Client: An arginine near the end of the target chain sits among glutamates and an aspartate from the binder. What are these two proteins?

Consultant: The target is an extracellular endo-alpha-(1→5)-L-arabinanase C-terminal domain-containing protein from Flavobacteriaceae, possibly just one domain of it. Its partner is a 67-residue minibinder. Every structure and binding outcome here is a computed prediction, not a measurement.

Client: Here are the sequences.

Target: MKKFTFVCIFLGFASQAFAQLDEKQLAGSWNYIVETEQGPMTGILNFVSTEDGLSGKVTSDDGQSWVMDALEIIENNSLNFVITPQGETFKTNLIFKGKTFTGTSGPSYAPYKVSGVKARIIK

Starting binder: PNLEGMSEEEQEEYEMDELERRMREARERMRRLKKEAAEAGPGSPASIALAYMYYATGGLASNALLQ

Predicted complex (target, then binder):
Amino acid sequence: MKKFTFVCIFLGFASQAFAQLDEKQLAGSWNYIVETEQGPMTGILNFVSTEDGLSGKVTSDDGQSWVMDALEIIENNSLNFVITPQGETFKTNLIFKGKTFTGTSGPSYAPYKVSGVKARIIK
Amino acid sequence: PNLEGMSEEEQEEYEMDELERRMREARERMRRLKKEAAEAGPGSPASIALAYMYYATGGLASNALLQ
């Protein structure tokens, strides 16, 4: 009876395939909302697939932007990157579920909760 | 809307709609605060609140009010 438990390893492998995150899924624009002590703030993430891999940029609603450094897809459903707004390092970790994500961004001592959604294409 | 029994695609659309609504509300709040700060001028409660929001986010929100 206990020997049937390792069959779940193969099922886990199949589940991983359904949750896989890749550059095609990321490419384009995503709207974000970040929760701060002073209230929610919004902006856009842009991802572009290039010959050198995935690149990205964060743009606040006020038009300031930051290039993503150390951009990496982790464990088929997570994304890590770093931005340096006003010289301060914001480590960002996002967990994607289909067309939405949740995660954190900010200094290690005070990370902000962030959520987002894929921008809808009207045409 | 009853979420029980919804397909995975229907749940995703609901979650996307709710996030988009929250973002619209956040942008409207920011617009009102910027208008109040512009009308009241430097040193006002609205201008101080905006400065704290920019300081707290470290750059996820820009300094557009400094134009």

How do they meet?

Consultant: The arginine is the target's Arg120, which forms salt bridges with binder Glu13, Asp17 and Glu20. These belong to helix 1, which lies across the target's strands. Helix 2 meets the target around Gln38 and Met41.

Client: Take Asn63→Val, in binder helix 3, where the asparagine has no lasting target contact. Is binding gained or reduced?

Consultant: Neither; predicted binding is about unchanged. Valine rests against target Gln86, and binder Leu60 picks up target Tyr32 and Val58, but these contacts bring no clear advantage. The starting design remains the current lead.

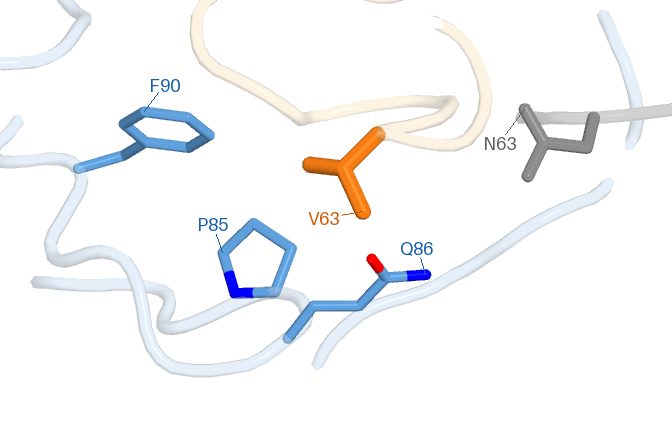
Asn63→Val near target Pro85, Gln86 and Phe90, with the old binder overlaid on the new pose, the old side chain gray, the new one orange and target residues blue. In every panel, a dashed line is a polar contact in that particular model; only those that persist from model to model count as bonds in the text.

Client: What is your verdict on Glu12→Tyr with Arg22→Tyr? Glu12 hydrogen-bonds to the backbone of target Lys99, while Arg22 touches target Ile33 and pairs with Glu35.

Consultant: A major hindrance, by prediction, so both are dropped. The binder has no reliable placement, leaving no new contacts to describe. Exchanging charged residues for bulky rings may unseat helix 1, though either mutation could be responsible.

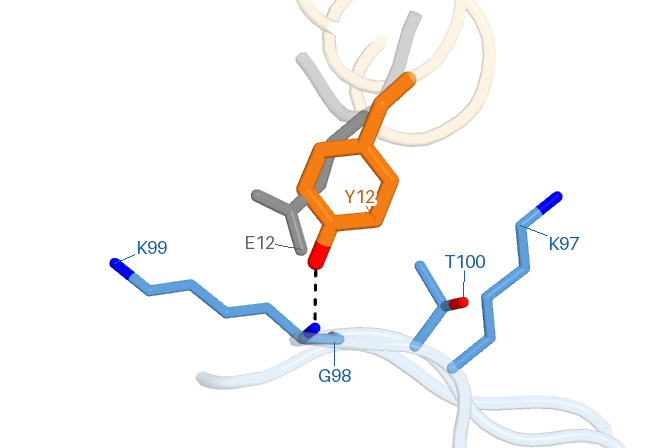
Glu12→Tyr with target Lys97, Gly98, Lys99 and Thr100.

Client: Gly59, in the loop after binder helix 2, only grazes target Gln86. Which way does affinity move with Gly59→Val?

Consultant: Upward, in the model, making this candidate the current lead. Valine lightly touches target Met41, Ser60, Asp62, Gln64, Trp66 and Gln86. Binder Met53 and Ala56 gain contacts with target Gly39 and Tyr112 respectively, although binder Arg27 loses its salt bridge to Asp61. The branched side chain may fill spare room and stiffen the loop.

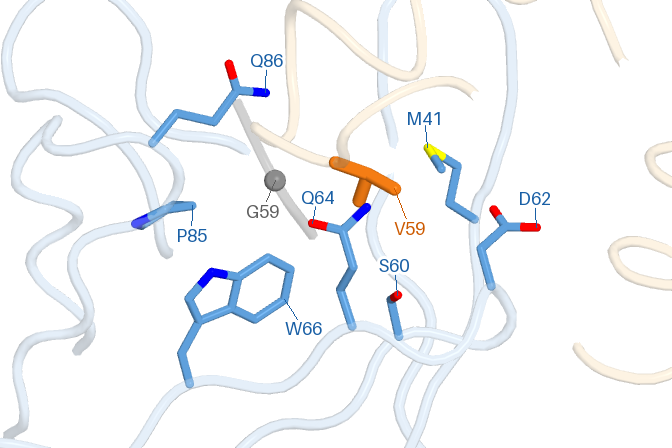
Gly59→Val among target Met41, Asp62, Gln64, Trp66 and Gln86.

Client: In helix 1, Glu20 pairs with target Arg120 and Lys34 with target Asp62. Do Glu20→Ser and Lys34→His gain or reduce binding?

Consultant: Predicted binding is greatly reduced, and the current lead stands. Serine just brushes target Val117, and histidine finds no regular partner. Binder Glu13, Met16 and Asp17 also lose Arg120, though Arg27 recovers its salt bridge. Removing both charges probably loosens the helix, but I cannot divide the blame.

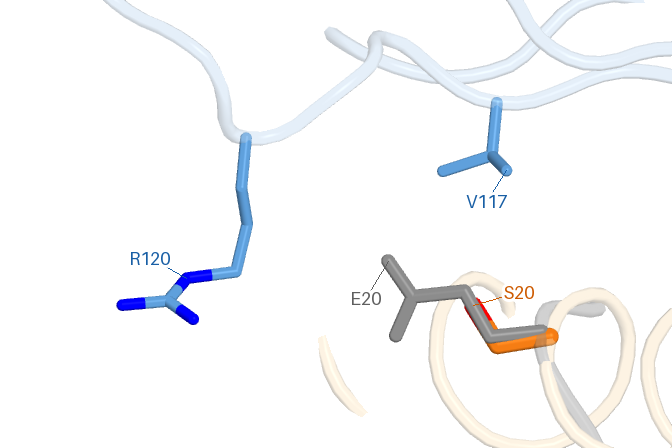
Glu20→Ser with target Val117 and Arg120.

Client: Would Met30→His with Leu60→Asp help or hinder? Met30, in helix 1, lies against target Met41. Leu60, in the loop, touches target Gln64 and Gln86, with a backbone hydrogen bond to Gln64.

Consultant: A predicted help, and both join the current lead. Histidine keeps the Met41 contact, while aspartate keeps only the backbone bond. Binder Arg27 settles against target Asp61 and binder Ala64 against Asp62, while Met53 leaves Gly39. Polar residues may suit this largely polar patch, but this candidate cannot separate their contributions.

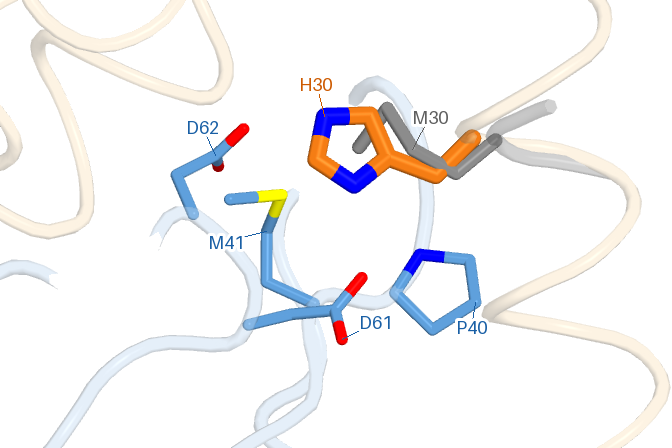
Met30→His beside target Pro40, Met41, Asp61 and Asp62.

Client: Met53, in helix 2, rests on target Gln38 and Met41, and Ala64, in helix 3, on target Asp62. Where does affinity go with Met53→Gln and Ala64→Gly?

Consultant: Downward, as modelled, so neither is kept. Glutamine retains both neighbors and hydrogen-bonds to the Gln38 backbone, while glycine loses Asp62. Binder His30 gains a hydrogen bond to Asp62, and Asp60 reaches target Gln86. Those gains may not offset a less hydrophobic partner for Met41, or a helix loosened by glycine.

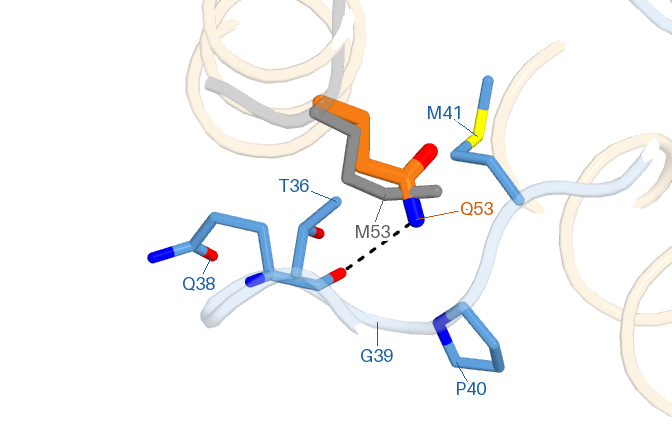
Met53→Gln near target Gln38, Gly39 and Met41.

Client: Is binding gained or reduced with Glu13→Ile and Gly58→Asp? Glu13 pairs with target Arg120, and the loop residue Gly58 makes a backbone hydrogen bond to target Gln86.

Consultant: Sharply reduced, by prediction; the current lead stays. Isoleucine hardly reaches Arg120, and aspartate lies against target Gln64 instead of bonding to Gln86. Binder Arg27 bridges to target Asp61 and Thr57 meets Trp66, but His30 and Thr57 both lose Met41, and Ala56 loses Thr36. The missing salt bridge, a distorted loop or both could explain it.

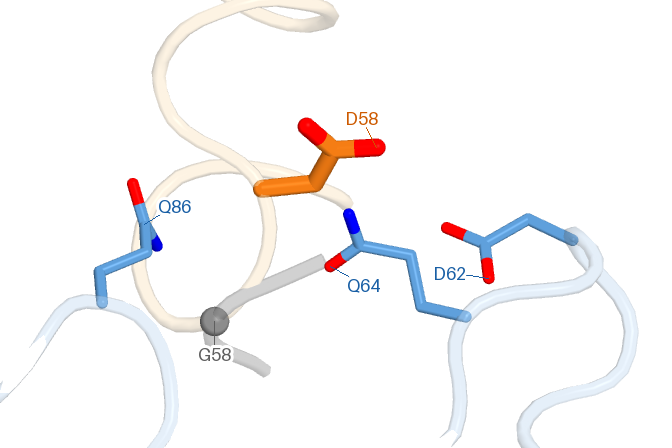
Gly58→Asp near target Asp62, Gln64 and Gln86, with the old binder overlaid on the new pose.

Client: Your verdict on Glu15→Gln with Met53→Thr? Glu15, in helix 1, skims target Thr100, and Met53 touches target Gln38 and Met41.

Consultant: A predicted hindrance, so both are discarded. Gln15 still skims Thr100, while the shorter threonine reaches only Met41. Binder Arg29 gains target Pro40, and the hydrogen bond to target Asp62 passes from binder Tyr54 to His30. Position 53 may prefer a long nonpolar chain, although both replacements come with another mutation.

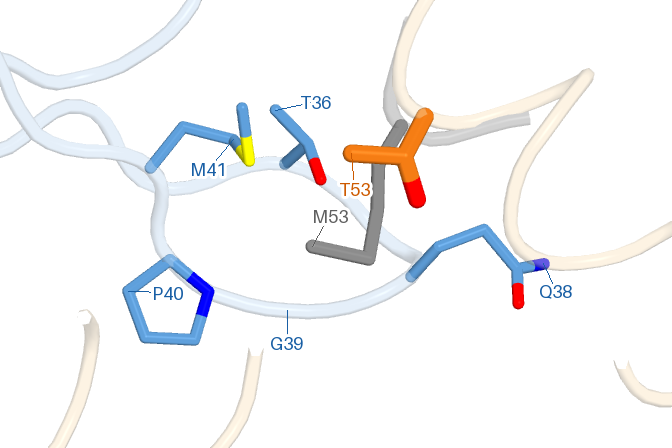
Met53→Thr near target Gln38, Pro40 and Met41.

Client: In helix 1, Arg29 hydrogen-bonds to the backbone of target Gln38, and His30 touches target Met41. Which direction does affinity take with Arg29→Leu and His30→Ile?

Consultant: Downward in the prediction, leaving the current lead in place. Leucine sits against target Pro40, and isoleucine keeps Met41. Binder Met53 regains target Gly39, but Arg27 loses Asp61. Neither new side chain can hydrogen-bond, which may be costly beside these polar groups.

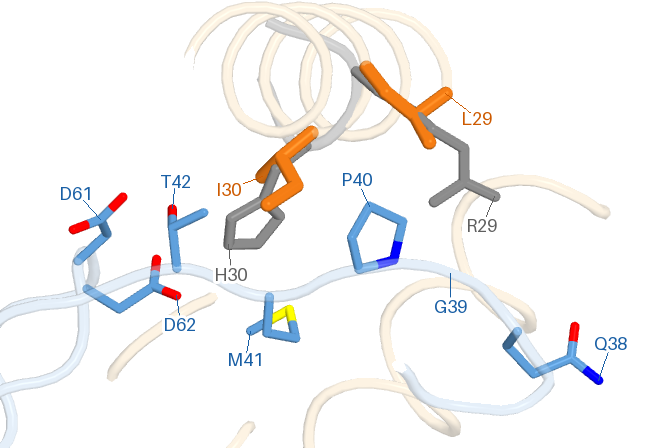
Arg29→Leu and His30→Ile near target Gln38, Pro40, Met41 and Asp62.

Client: Asp60 makes a backbone hydrogen bond to target Gln64. Is binding gained or reduced if Asp60→Leu restores the original residue?

Consultant: Reduced, according to the model, so aspartate stays. Leucine keeps that bond and adds contact with target Gln64 and Gln86, yet binder Ala64 loses target Asp62. This isolates a benefit of Asp60, at least with His30 present. Perhaps aspartate helps position the start of helix 3.

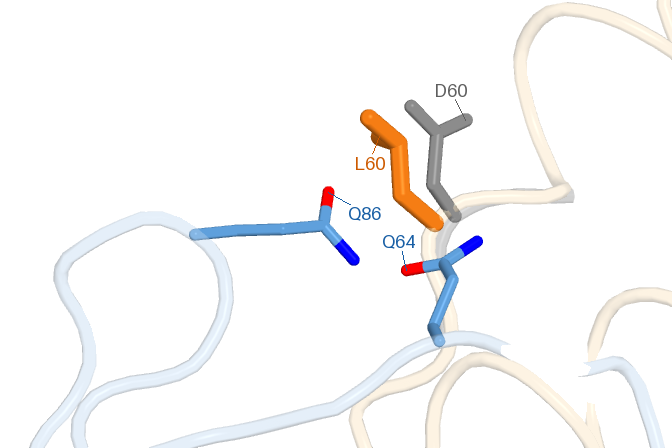
Asp60→Leu with target Gln64 and Gln86.

Client: Is Tyr54→Ser a help or a hindrance? This helix 2 tyrosine lies against target Met41 and Asp62 and hydrogen-bonds to the latter.

Consultant: A severe predicted hindrance, so tyrosine is retained. Serine only grazes target Asp62, Gln64 and Gln86. Binder Arg29, Lys34 and Ala56 lose their respective links to target Gln38, Asp62 and Thr36, though Arg27 bridges to Asp61. The ring probably braces this region while holding its hydroxyl out to Asp62; serine is too short for either job.

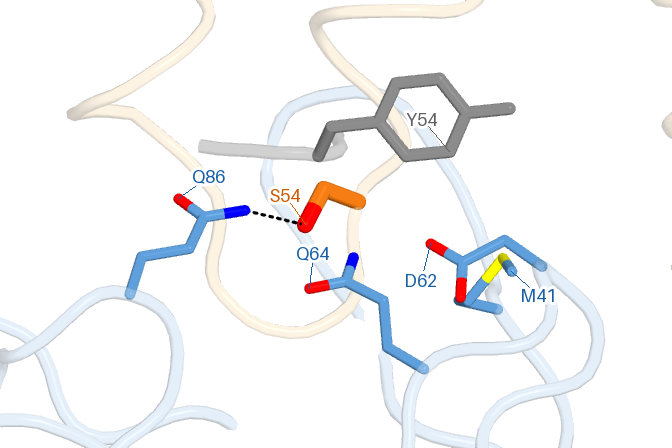
Tyr54→Ser among target Met41, Asp62, Gln64 and Gln86.

Client: Ala49, in helix 2, brushes target Gln38, and Asn63 now brushes target Gln64. How does affinity move with Ala49→Ile and Asn63→Lys?

Consultant: Upward, as computed, and both enter the current lead. Each new side chain still only brushes the same neighbor. Binder His30 gains a hydrogen bond to target Asp62, and Asp60 meets Gln86. The benefit may be indirect, since the mutated residues' own contacts do not explain it.

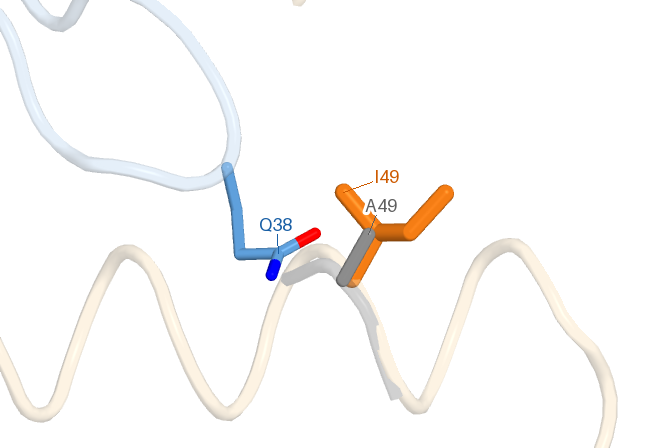
Ala49→Ile beside target Gln38.

Client: Met16, in helix 1, nestles against target Lys99, Val117 and Arg120, and Ala64 touches target Asp62. Gained or reduced with Met16→Lys and Ala64→Gly?

Consultant: Predicted binding is greatly reduced, so neither carries forward. Lysine keeps Val117 but brings a positive charge close to Arg120, while glycine scarcely reaches target Asp62 and Gln64. Binder Leu19 gains target Ser115, but Glu12 no longer rests against Lys99 and His30 loses its Asp62 bond. Repulsion is a plausible cause, though glycine may contribute.

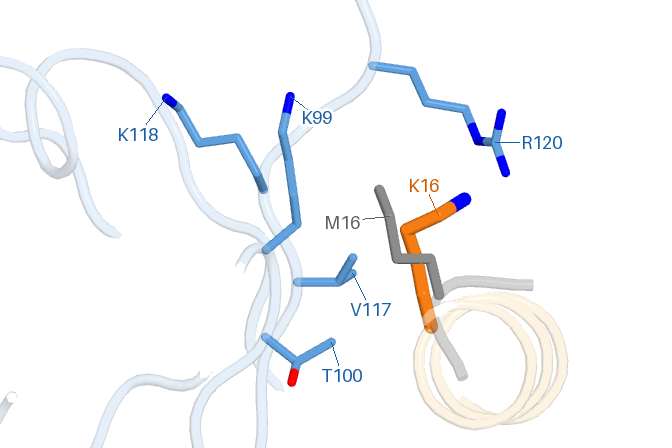
Met16→Lys near target Lys99, Val117 and Arg120.

Client: What is your verdict on Glu39→Lys with Tyr52→Arg? Glu39, in helix 1, has no regular target partner; Tyr52, in helix 2, leans on target Gln38.

Consultant: Neither help nor hindrance in the prediction, so the current lead stays. Lys39 also has no partner, and arginine preserves the Gln38 contact, which apparently does not require a ring.

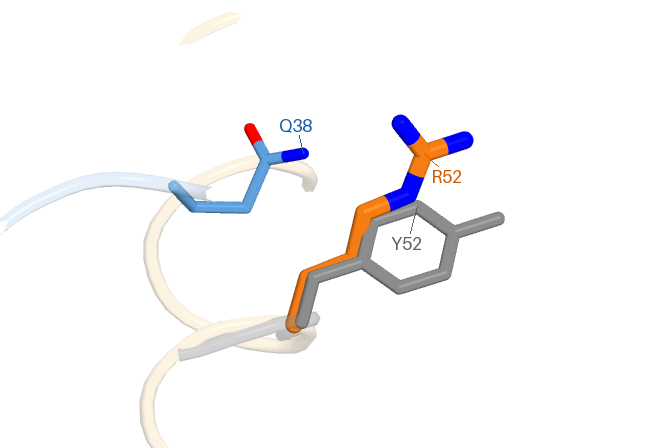
Tyr52→Arg beside target Gln38.

Client: Gly5, in a loop, and Leu66, in helix 3, have no sustained target contact. Where does affinity go with Gly5→Ala and Leu66→Gln?

Consultant: Nowhere much; predicted affinity stays put, and neither is adopted. Both replacements also stay off the interface, which probably explains it.

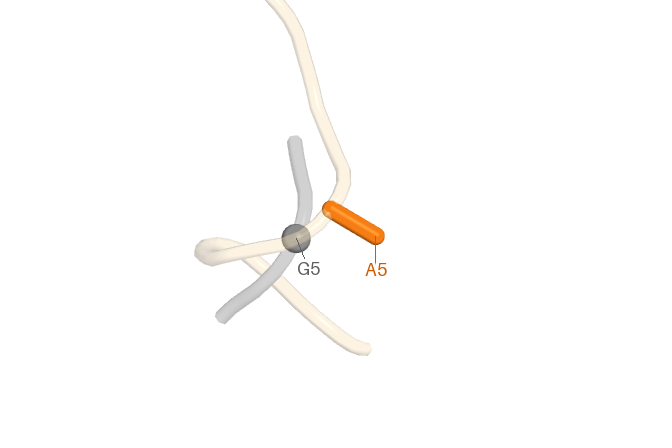
Gly5→Ala, with no target residue near enough to draw.

Client: Glu8, early in helix 1, makes no consistent target contact. Is binding gained or reduced with Glu8→Pro?

Consultant: Neither, by prediction, and the current lead holds. Proline gains no contact. It often disrupts helices but is commonly tolerated in their first turn, which may apply here.

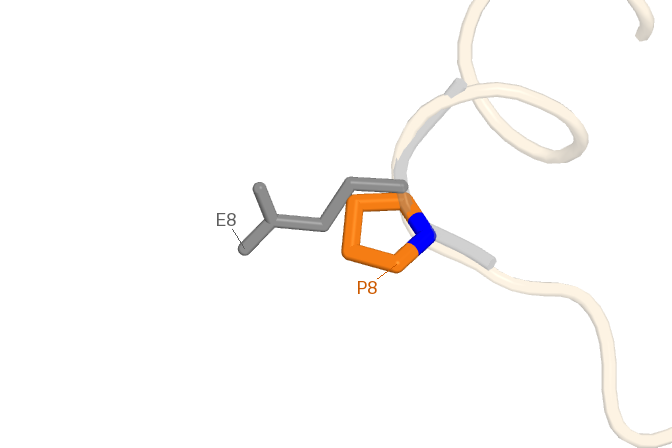
Glu8→Pro, with no target residue within drawing range.

Client: Would Ser62→Glu help or hinder? This helix 3 serine has no persistent target partner.

Consultant: Neither, really, in the model, so serine stays. Glutamate also finds no partner, so its charge probably matters little.

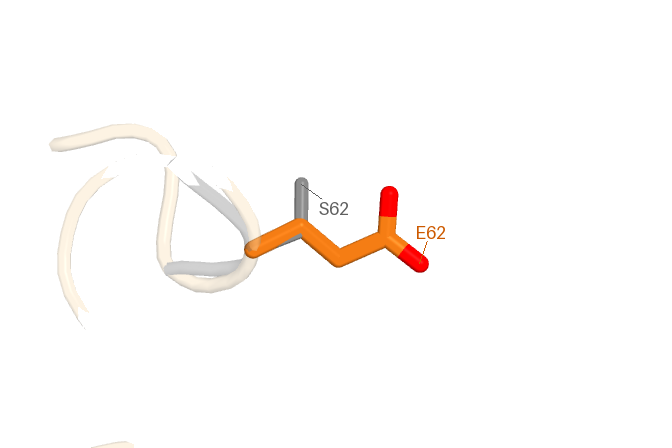
Ser62→Glu, with no target residue close enough to show.

Client: Which design comes out best overall?

Consultant: The one carrying Met30→His, Ala49→Ile, Gly59→Val, Leu60→Asp and Asn63→Lys. It is predicted to bind far better than the start, with a confidently modelled interface.

Final binder: PNLEGMSEEEQEEYEMDELERRMREARERHRRLKKEAAEAGPGSPASIILAYMYYATGVDASKALLQ

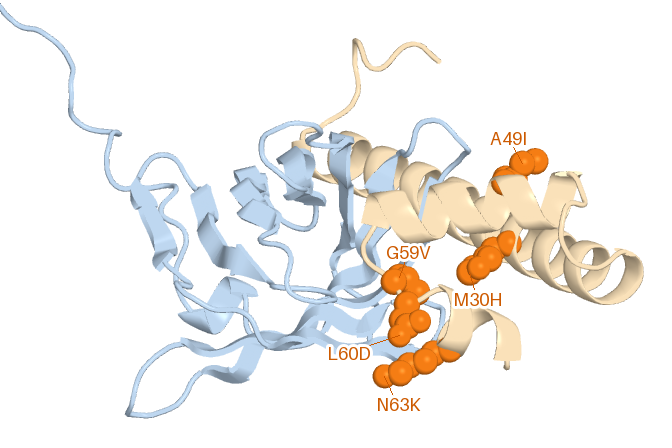
The whole final complex, with the target pale blue, the binder pale orange and side chains that differ from the start as orange spheres.

Client: So what does this target want from a binder?

Consultant: The predictions favor a helix presenting acidic residues at binder positions 13, 17 and 20 to target Arg120, with nonpolar Met16, Leu19 and Met23 around target Val117. They favor keeping binder Glu12 by target Lys99, Arg22 by Glu35 and Arg29 by Gln38. Around target Met41 and Asp62, they favor hydrophobic contact combined with polar bonds, supplied by binder His30, Lys34, Met53 and Tyr54. In the binder's loop, they favor Gly58, Val59 and Asp60, whose backbones bond to target Gln86 or Gln64, with Val59 finally resting against Trp66.

The clearest single-mutation evidence supports Tyr54, Val59 and Asp60, so avoid shrinking the tyrosine or reverting the other two. With less certainty, because the mutations come in pairs, the predictions discourage removing salt bridges, placing a positive charge beside target Arg120, making binder position 53 polar or putting glycine at 64.